# Design review: a VH/VL binder against a DUF6597 domain-containing protein

The target was a DUF6597 domain-containing protein from unclassified Paenibacillus, possibly one domain of a longer chain. The binder was an antibody Fv, a paired VH and VL. Every structure and every binding effect described here was computed; none was measured. Numbering runs sequentially along each chain as shown, so it does not follow an antibody scheme.

Target sequence: MKHEDHAIRPRMGLLNLDEGDKRYCLTRYAPSEALSSLVKHFWIVSWDLTGHDPYPQHVVPNPCVNLVVERGNTFFFGPSGQKFSYLVREKRCVFGVKFKPGGFYLFIRTPVSTLYGNPLGVSGVLDVDAPQLEERLLGDGSDADKVSYMDQLLCKHLPPL

Starting design: VH: EVQLLESGPELVRLGASVKVSCKASGYGSDLDILYWVKQSHGKSLEWIGYILLEVDYISYNQKFKGKATLTVDKSSSTAFMHLNSLTSEDSAVYYCARHIIDEITDEETIYWGQGTSVTVSS VL: DIVMTQAAPSVPVTPGESVSISCRSSKSLVRYGGNNNLYWFLQRPGQSPQLLIYRASNRASGVPDRFSGSGSGTAFTLRISKVEAEDVGVYYCMQDTGRNVTFGGGTKLDVK

Predicted starting complex, target first:
């Protein structure tokens, strides 16, 4: 049975912008059945600091491959053993795909160790380039439409069943 | 040491089914892909399908979709290929092959089973 | 499907000589980091195939250094220097994109 999560209430992120010291909203969305063995979830982070000072956000190391779609900085990132600080500023949106362990290999057919410290561009893995993904996923569309678009794009690149 | 052991030769009738097994000597923690390959007498090799064991993803050569069904029993380290509706064109040697990729060194190894001869008689 | 072509179905050779076996693909096999998903196997008479070369140019463990692979994109070569009598058999190239796995037709090395 598919678990209900906060992904089916896409406007919750916007409602959280005004809560106390929280200046961002993170939502997670389940993949389609076709991707369920390979993708843990999609995630969307947004914030609006218009009129507020920037602040650093400490980011915990991620043991999985993630596709991170951020304007001017769109890559597949390999597992990371290092913390880093991300400066949360202005009004931004970031779209991500978290892969399960072993799941990303089906898309590249090359050892994933090549991503350690060497983020991989999206062109050549998917039939789109970074600006196309950024335009489609970081614009004004609904979260459901963005997730559906990315889910379908990934499914096009699966080995046939 | 034997890495992959396939089941023995099969003589089967037209229209029947056969199930070939492939037992591995154990699992590693590395990336592990199990292939099935057909070789008709005196001919080249032809891919049937594979199982990516870490995530249980199965992919078929579309030529064999509906003809072959691949499964795995991880508790016994045994993979199976079921062939249905056998015809004379299915007479061949069938191999399993285990492709292991060391995720640290990027070294690759492919072990092959000894082959299972399937003969379809009229 | 990506078609793998080995134009020479057989090559006679005398022990001690060197030989090259060619393989061509109908599409580029170049992947990330310049890797090519191209594999070479030897099938000796009455035996299962054996991996010789992975990702176009990497010699598999236990394979003698007289075997080497080269090439990129659509054209690949397996070279055997100082051929030995036990090198007799059929040599296959294979590509694996994950969506499609195909073998060449094979090249028989007939060691005299």
């Amino acid at each position: 049975m598919k678990h209900e999560d906060h992904a089916i209430r896409p406007r919750m992120g916007l409602l959280n912008l005004d809560e106390g010291d929280k200046r961002y909203c993170l939502t997670r969305y389940a993949p389609s059945e076709a991707l369920s063995s390979l993708v843990k979830h999609f995630w969307i982070v947004s914030w609006d600091l218009t009129g507020h000072d920037p602040y650093p956000q400490h980011v915990v190391p991620n043991p999985c491959v993630n596709l991170v779609v951020e304007r001017g900085n769109t890559f597949f990132f390999g597992p990371s053993g290092q913390k880093f600080s991300y400066l949360v500023r202005e009004k931004r949106c970031v779209f991500g795909v978290k892969f399960k362990p072993g799941g990303f290999y089906l898309f590249i057919r090359t050892p994933v160790s090549t991503l350690y410290g060497n983020p991989l561009g999206v062109s050549g893995v998917l039939d789109v380039d970074a600006p196309q993904l950024e335009e489609r996923l970081l614009g004004d569309g609904s979260d459901a439409d963005k997730v559906s678009y990315m889910d379908q794009l990934l499914c096009k690149h699966l080995p046939p069943l | 040491e034997v890495q992959l052991l396939e089941s023995g030769p099969e003589l089967v009738r037209l229209g029947a089914s056969v199930k070939v097994s492939c037992k591995a000597s154990g699992y590693g923690s590395d990336l592990d892909i199990l292939y099935w390959v057909k070789q008709s007498h005196g001919k080249s090799l032809e891919w049937i399908g594979y199982i990516l064991l870490e995530v249980d993803y199965i992919s078929y050569n579309q030529k064999f979709k509906g003809k072959a069904t691949l499964t795995v029993d991880k508790s016994s380290s045994t993979a199976f290929m079921h062939l249905n509706s056998l015809t004379s064109e299915d007479s061949a040697v069938y191999y399993c092959a285990r492709h292991i990729i060391d995720e640290i060194t990027d070294e690759e190894t492919i072990y092959w089973g000894q082959g299972t001869s399937v003969t379809v008689s009229s | 499907d990506i078609v793998m072509t080995q134009a020479a179905p057989s090559v006679p050779v005398t022990p001690g000589e060197s030989v090259s076996i060619s393989c061509r693909s109908s599409k580029s096999l170049v992947r990330y980091g310049g890797n090519n998903n191209l594999y070479w196997f030897l099938q000796r008479p009455g035996q299962s195939p054996q991996l010789l070369i992975y990702r176009a140019s990497n010699r598999a463990s236990g394979v003698p250094d007289r075997f080497s692979g080269s090439g990129s994109g659509t054209a690949f070569t397996l070279r055997i220097s100082k051929v030995e009598a036990e090198d007799v058999g059929v040599y296959y190239c294979m590509q694996d994109t994950g969506r499609n796995v195909t073998f060449g037709g094979g090249t028989k090395l007939d060691v005299k």

## The starting design and how it sat

The binder was modelled against a helical stretch of the target, Gly103 to Ile108, the loop that follows it, Arg109 to Pro111, and the C-terminal tail, Leu158 to Leu161. VH covered most of the tail. Its Tyr57, in CDR-H2, lay against target Leu38, Leu106, Leu158, Pro159 and Leu161, while Ser59, Tyr60, Gln62 and Lys65 followed the tail with hydrogen bonds. Leu31 and Ile33 of CDR-H1 rested on target Tyr105.

Target Arg109 sat near the middle. VL Asp96 formed a salt bridge with it, VH Tyr35 hydrogen-bonded to it, and VH Tyr50 packed against it. VL also reached the target through Arg31, Tyr32 and Asn37 in CDR-L1, Arg55 in CDR-L2 and Arg99 in CDR-L3. This design served as the baseline.

## I33F in VH

The first substitution was I33F in CDR-H1. Ile33 was a mid-sized greasy residue whose one target contact was Tyr105.

The mutant was predicted to bind about as well as the baseline, so Ile33 was kept. In the model Phe33 still touched Tyr105 and also reached target Leu106 and Arg109. The larger aromatic ring probably explains the wider contact, but that extra contact brought no predicted gain.

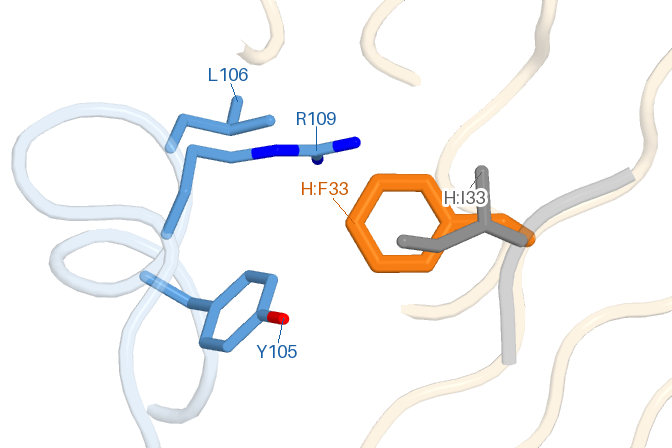
Phe33 (orange) replaces Ile33 (gray) in VH, beside target Tyr105, Leu106 and Arg109 (blue). These views use one predicted model apiece and draw its polar contacts as dashes; only those that persist from model to model count as bonds in the text.

## Y32P + R99K in VL

Two VL substitutions came next, Y32P in CDR-L1 and R99K in CDR-L3. Tyr32 packed on target Ile108, Leu120, Gly124 and Val125 and hydrogen-bonded to the backbone of Gly124. Arg99 hydrogen-bonded to the backbone of Lys156 and Leu158 on the target's tail and packed on Leu158 and Pro160.

By the model, this mutant was more likely to bind, and both substitutions were carried forward as the new baseline. Pro32 kept the contacts with Ile108, Leu120 and Val125 but lost Gly124, and Lys99 now packed on His157. Elsewhere, VL Asn35 gained a hydrogen bond to target Thr110. Since both old residues had made more contacts than their replacements, the contact list does not explain the gain, and the two effects could not be separated.

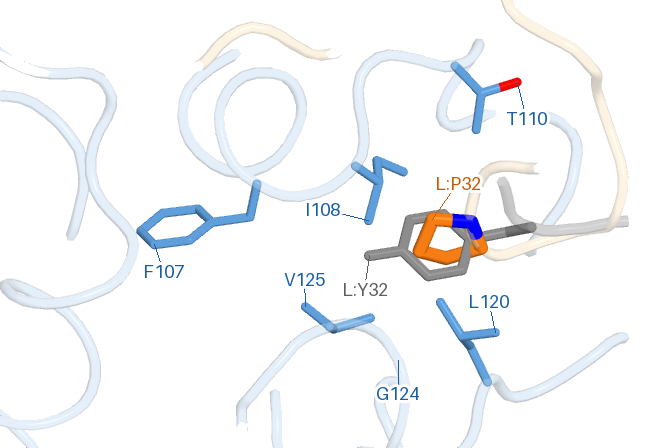
Y32P in VL, drawn with target Phe107, Ile108, Thr110, Leu120, Gly124 and Val125.

## D96W in VL

The next substitution was D96W in CDR-L3. Asp96 was the acidic residue that formed the salt bridge with target Arg109.

The substitution was predicted to be severely damaging, and Asp96 stayed. Trp96 packed on target Tyr105, Leu106 and Arg109, so the mutant was not short of contact at this position. VH Tyr35, however, lost its hydrogen bond to Arg109, and VH Tyr50 no longer packed there. A likely reason is charge: tryptophan is neutral and could not replace the salt bridge to a positively charged arginine.

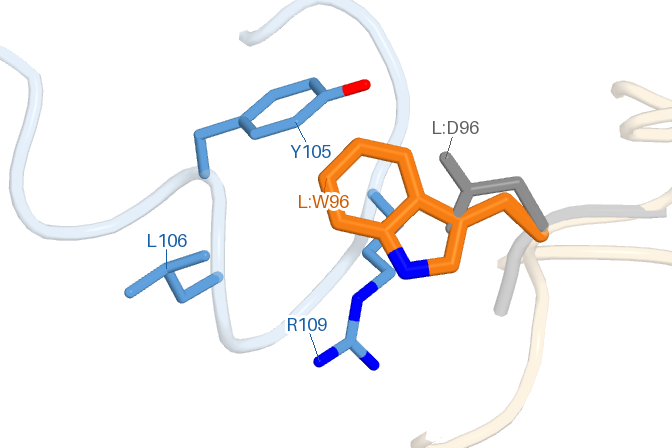
D96W in VL, drawn with target Tyr105, Leu106 and Arg109.

## P32V + K99R in VL

Both recently changed VL positions were then altered again, with P32V in CDR-L1 and K99R in CDR-L3. In the baseline, Pro32 touched target Ile108, Leu120 and Val125, and Lys99 packed on His157.

This mutant came out behind in the prediction, and Pro32 and Lys99 were retained. Val32 kept Ile108 and Leu120 but lost Val125. Arg99 recovered its hydrogen bonds to the backbone of Lys156 and Leu158, along with packing on Leu158. VL Arg31 lost its hydrogen bond to the backbone of Ile108. The recovered bonds at position 99 were evidently not enough to make the pair favorable, but which substitution did the harm remained open.

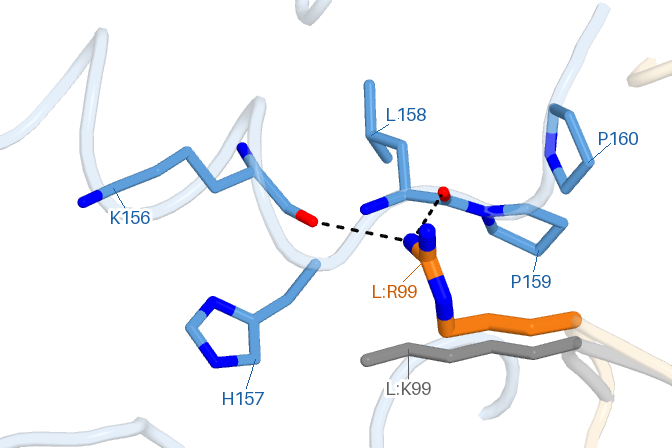
K99R in VL, drawn with target Lys156, His157, Leu158, Pro159 and Pro160.

## Y50D in VH

Attention moved to CDR-H2 with the substitution Y50D. Tyr50 packed on target Arg109 and Pro159, linking the central arginine to the tail.

The mutant was predicted to bind far more weakly, so Tyr50 stayed. Asp50 made only marginal contact with Arg109 and none with Pro159. Hydrogen bonds from VH Tyr35, Ser59 and Gln62 were lost as well. The likely reason is size: aspartate is much smaller than tyrosine and has no aromatic ring to cover these residues. Its negative charge, though suited in principle to an arginine, formed no salt bridge in the model.

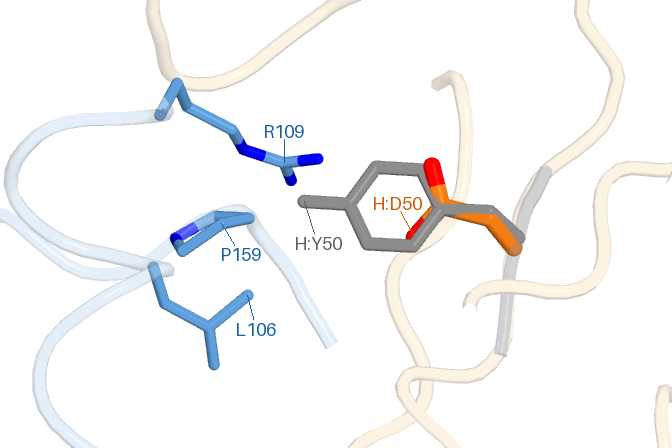
Y50D in VH, drawn with target Leu106, Arg109 and Pro159.

## L52A in VH

Another CDR-H2 substitution, L52A, followed. Leu52 packed on target Leu106, a greasy residue on the helix.

The substitution was predicted to be advantageous, and Ala52 joined the baseline. The smaller alanine still packed on Leu106. Nearby, VH Val55 gained contact with target Gly102 and VL Asn37 packed on Arg109, while VH Tyr50 lost its packing there. The bulk of leucine may have been unnecessary at this spot, though these mixed changes do not show why its removal helped.

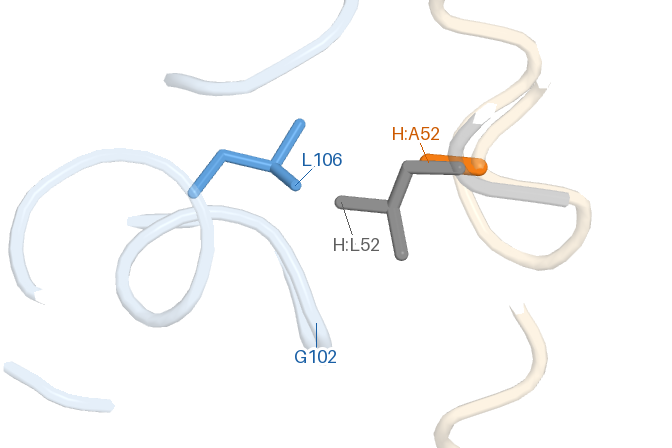
L52A in VH, drawn with target Gly102 and Leu106.

## I104E in VH + N35I in VL

The next mutant combined I104E in CDR-H3 of VH with N35I in CDR-L1 of VL. Ile104 had no steady contact with the target. Asn35 hydrogen-bonded to target Thr110.

The pair was predicted to be helpful, and both substitutions were carried forward. Glu104 also made no steady contact, while Ile35 exchanged the hydrogen bond for packing on Thr110. VL Arg55 now hydrogen-bonded to target Tyr105 and to the backbone of Arg109, and VH Tyr50 packed on Arg109 again. These gains around Arg109 are consistent with the better prediction, but neither substitution was tested alone.

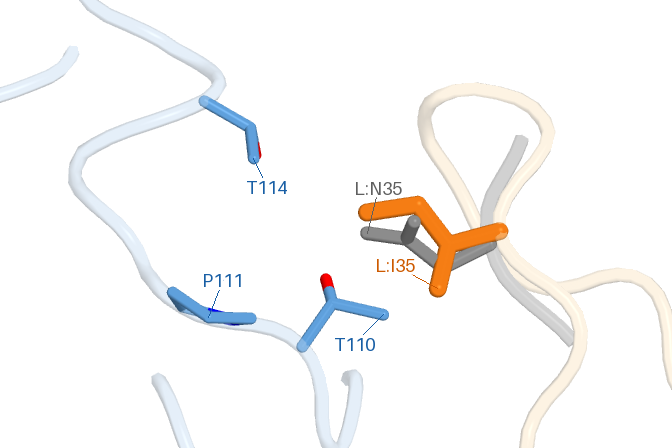
N35I in VL, drawn with target Thr110, Pro111 and Thr114.

## G28T in VH + G33N in VL

Two glycines were then replaced, with G28T in CDR-H1 of VH and G33N in CDR-L1 of VL. Neither glycine had a steady contact with the target.

The pair was predicted to be tolerated, with no clear change, and the baseline was left as it was. Thr28 still made no steady contact. Asn33 formed hydrogen bonds to target Thr110 and Thr114, but VL Arg55 lost its bonds to Tyr105 and the backbone of Arg109. The new polar contacts may simply have been offset by those losses.

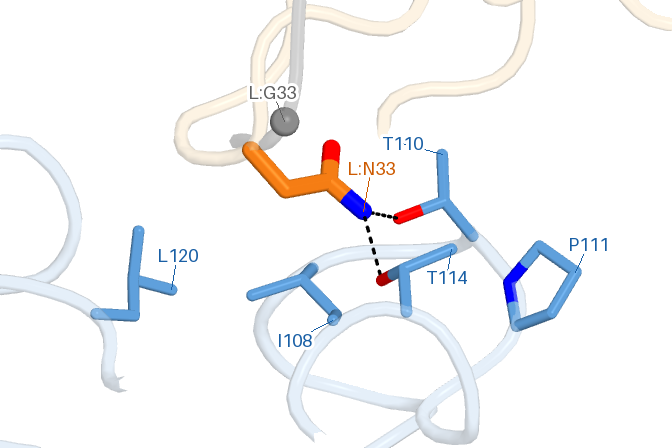
G33N in VL, drawn with target Ile108, Thr110, Pro111, Thr114 and Leu120.

## V55L in VH + G33N in VL

G33N was tried again, this time beside V55L in CDR-H2 of VH. Val55 packed on target Leu38 and Gly102; Gly33 was still without a steady contact.

By the model, this mutant was about as likely to bind as the baseline, and neither substitution was adopted. The larger Leu55 kept both contacts and added Gly103 and Leu106, and its backbone hydrogen-bonded to Ser37. Asn33 again bonded to Thr110 and Thr114, and Arg55 again lost its two hydrogen bonds. As before, gains in one place came with losses in another.

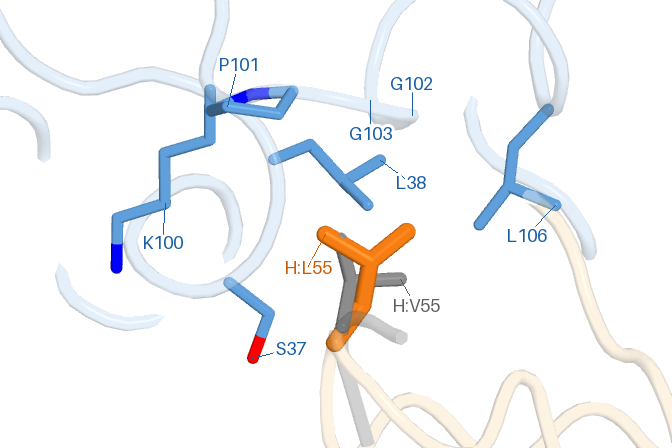
V55L in VH, drawn with target Ser37, Leu38, Lys100, Pro101, Gly102, Gly103 and Leu106.

## R55E in VL

Arg55 itself was changed next, by R55E in CDR-L2. Arg55 hydrogen-bonded to target Tyr105 and to the backbone of Arg109.

The substitution was predicted to be harmful, and Arg55 was kept. Glu55 made only slight contact with target Pro111, and VH Tyr50 lost its packing on Arg109. Loss of the two hydrogen bonds is probably not the whole explanation, because both G33N mutants lost them without a clear penalty. Replacing a long, positive side chain with a shorter, negative one may have mattered more.

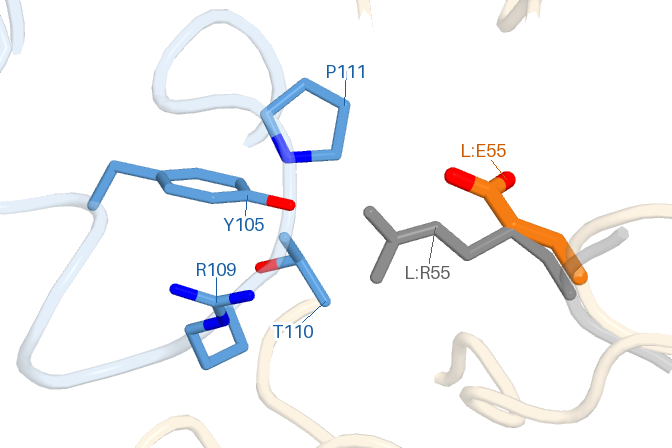
R55E in VL, drawn with target Tyr105, Arg109, Thr110 and Pro111.

## L31I in VH + T97P in VL

This mutant paired L31I in CDR-H1 of VH with T97P in CDR-L3 of VL. Leu31 packed on target Tyr105, and Thr97 lay at the edge of Arg109 with little contact.

It was less likely to bind, by the model, and the baseline was unchanged. Ile31 still packed on Tyr105, and Pro97 was as peripheral as Thr97 had been. The visible losses were elsewhere: VL Arg31 and Ile35 no longer packed on Thr110. The direct contacts therefore do not account for the result, and the two substitutions were not separated.

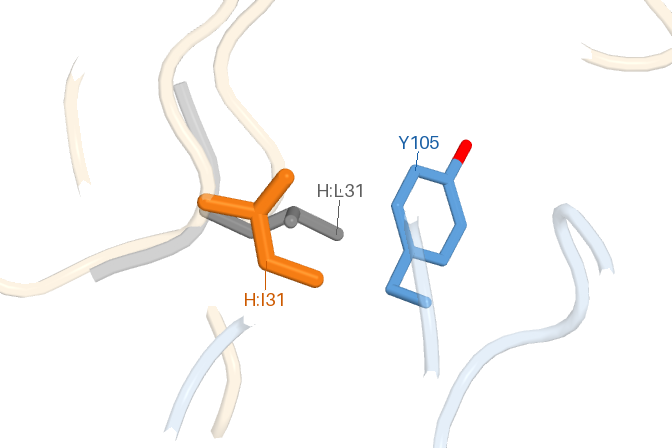
L31I in VH, drawn with target Tyr105.

## I33V + Y57N in VH

Two VH substitutions were then combined, I33V in CDR-H1 and Y57N in CDR-H2. Ile33 packed on target Tyr105. Tyr57 touched Leu38, Leu106, Leu158, Pro159 and Leu161 and hydrogen-bonded to the backbone of Pro159.

The mutant came out far behind in the prediction, and both original residues stayed. The model no longer placed the binder reliably, so no new contacts can be described. Exchanging a large aromatic residue for small, polar asparagine among greasy target residues is a plausible cause, but I33V was present too and its share is unknown.

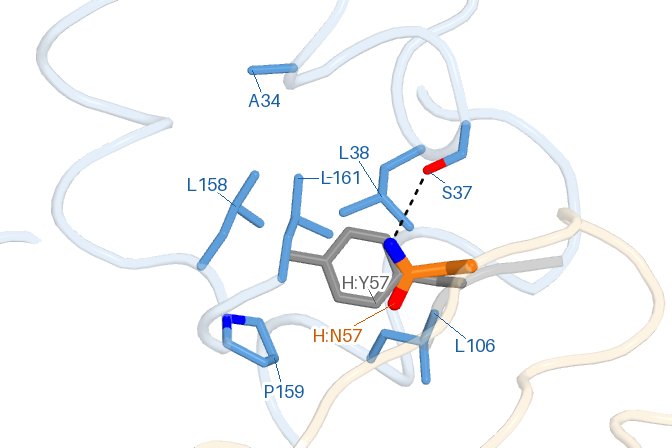
Y57N in VH, drawn with target Ala34, Ser37, Leu38, Leu106, Leu158, Pro159 and Leu161.

## I33F in VH, on the later baseline

I33F was tested again, now with the accumulated substitutions around it. Ile33 still packed on target Tyr105 alone.

The substitution was predicted to be harmless but brought no clear benefit, and Ile33 remained. Phe33 again touched Tyr105, Leu106 and Arg109, while VH Tyr50 lost its packing on Arg109. The aromatic ring may partly have duplicated what Tyr50 already supplied.

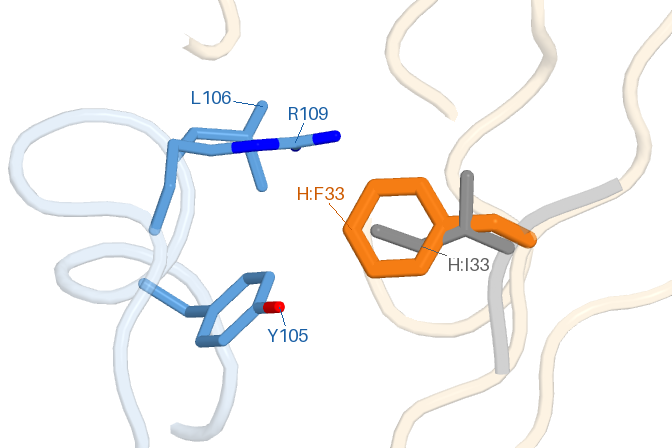
I33F in VH on the later baseline, drawn with target Tyr105, Leu106 and Arg109.

## E108F in VH + G98E in VL

Another two-chain mutant joined E108F in CDR-H3 of VH with G98E in CDR-L3 of VL. Glu108 barely reached target Pro111, and Gly98 lay lightly against Arg109 and Pro159.

The pair was predicted to bind more weakly and was not adopted. Phe108 made only slight contact with Tyr105, and Glu98 made no steady contact. VL Arg55 also lost its hydrogen bond to the backbone of Arg109. Neither new side chain gained a firm hold, but the contacts cannot say which one cost more.

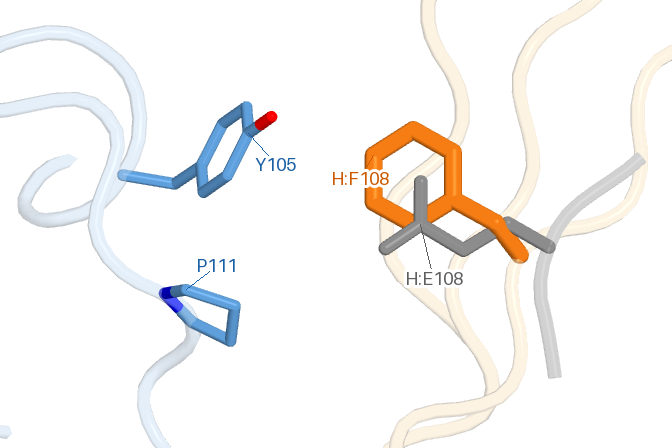
E108F in VH, drawn with target Tyr105 and Pro111.

## The final design

The best design was the baseline set by I104E + N35I. It carried L52A and I104E in VH and Y32P, N35I and R99K in VL, and was predicted to bind much more tightly than the starting design.

Final design: VH: EVQLLESGPELVRLGASVKVSCKASGYGSDLDILYWVKQSHGKSLEWIGYIALEVDYISYNQKFKGKATLTVDKSSSTAFMHLNSLTSEDSAVYYCARHIIDEETDEETIYWGQGTSVTVSS VL: DIVMTQAAPSVPVTPGESVSISCRSSKSLVRPGGINNLYWFLQRPGQSPQLLIYRASNRASGVPDRFSGSGSGTAFTLRISKVEAEDVGVYYCMQDTGKNVTFGGGTKLDVK

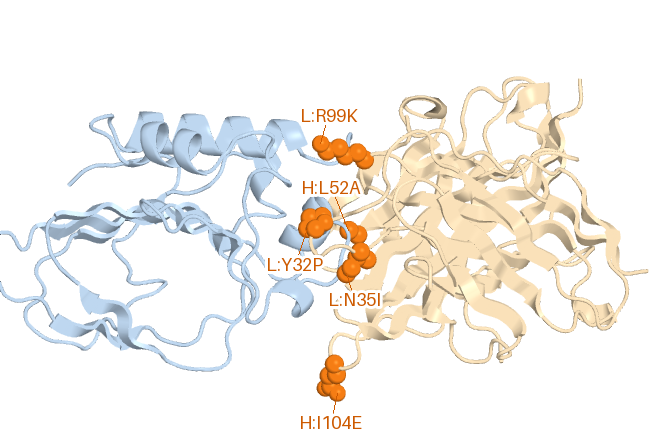
The whole final complex, with the target in pale blue, the binder in pale orange and the side chains that differ from the start as orange spheres.

## What this target wanted from a binder

The predictions favored a binder organized around target Arg109. An acidic residue at VL 96 and a large aromatic at VH 50 were the clearest requirements, since D96W and Y50D were each strongly damaging alone. A positive side chain at VL 55 was also favored over a negative one.

Along the tail, the predictions favored keeping the broad aromatic Tyr57 in VH, with some doubt because Y57N was tested only beside I33V. The hydrogen bonds from VH Ser59, Gln62 and Lys65 were part of the final interface, but those positions were never varied.

Against the helix, a small residue at VH 52 was favored over leucine. Isoleucine and phenylalanine were about equal at VH 33, so extra bulk there was not worth pursuing for its own sake. Proline at VL 32 with lysine at VL 99 did better than either pairing tried against it, Tyr with Arg or Val with Arg, though the individual contributions remained unresolved. The same doubt applied to Glu104 in VH and Ile35 in VL.

What to avoid, by these predictions, was removing the negative charge facing Arg109, replacing Tyr50 with a small acidic residue, or reversing the charge at VL 55. A longer contact list was also a poor guide on its own: several mutants gained contacts without any predicted gain in binding.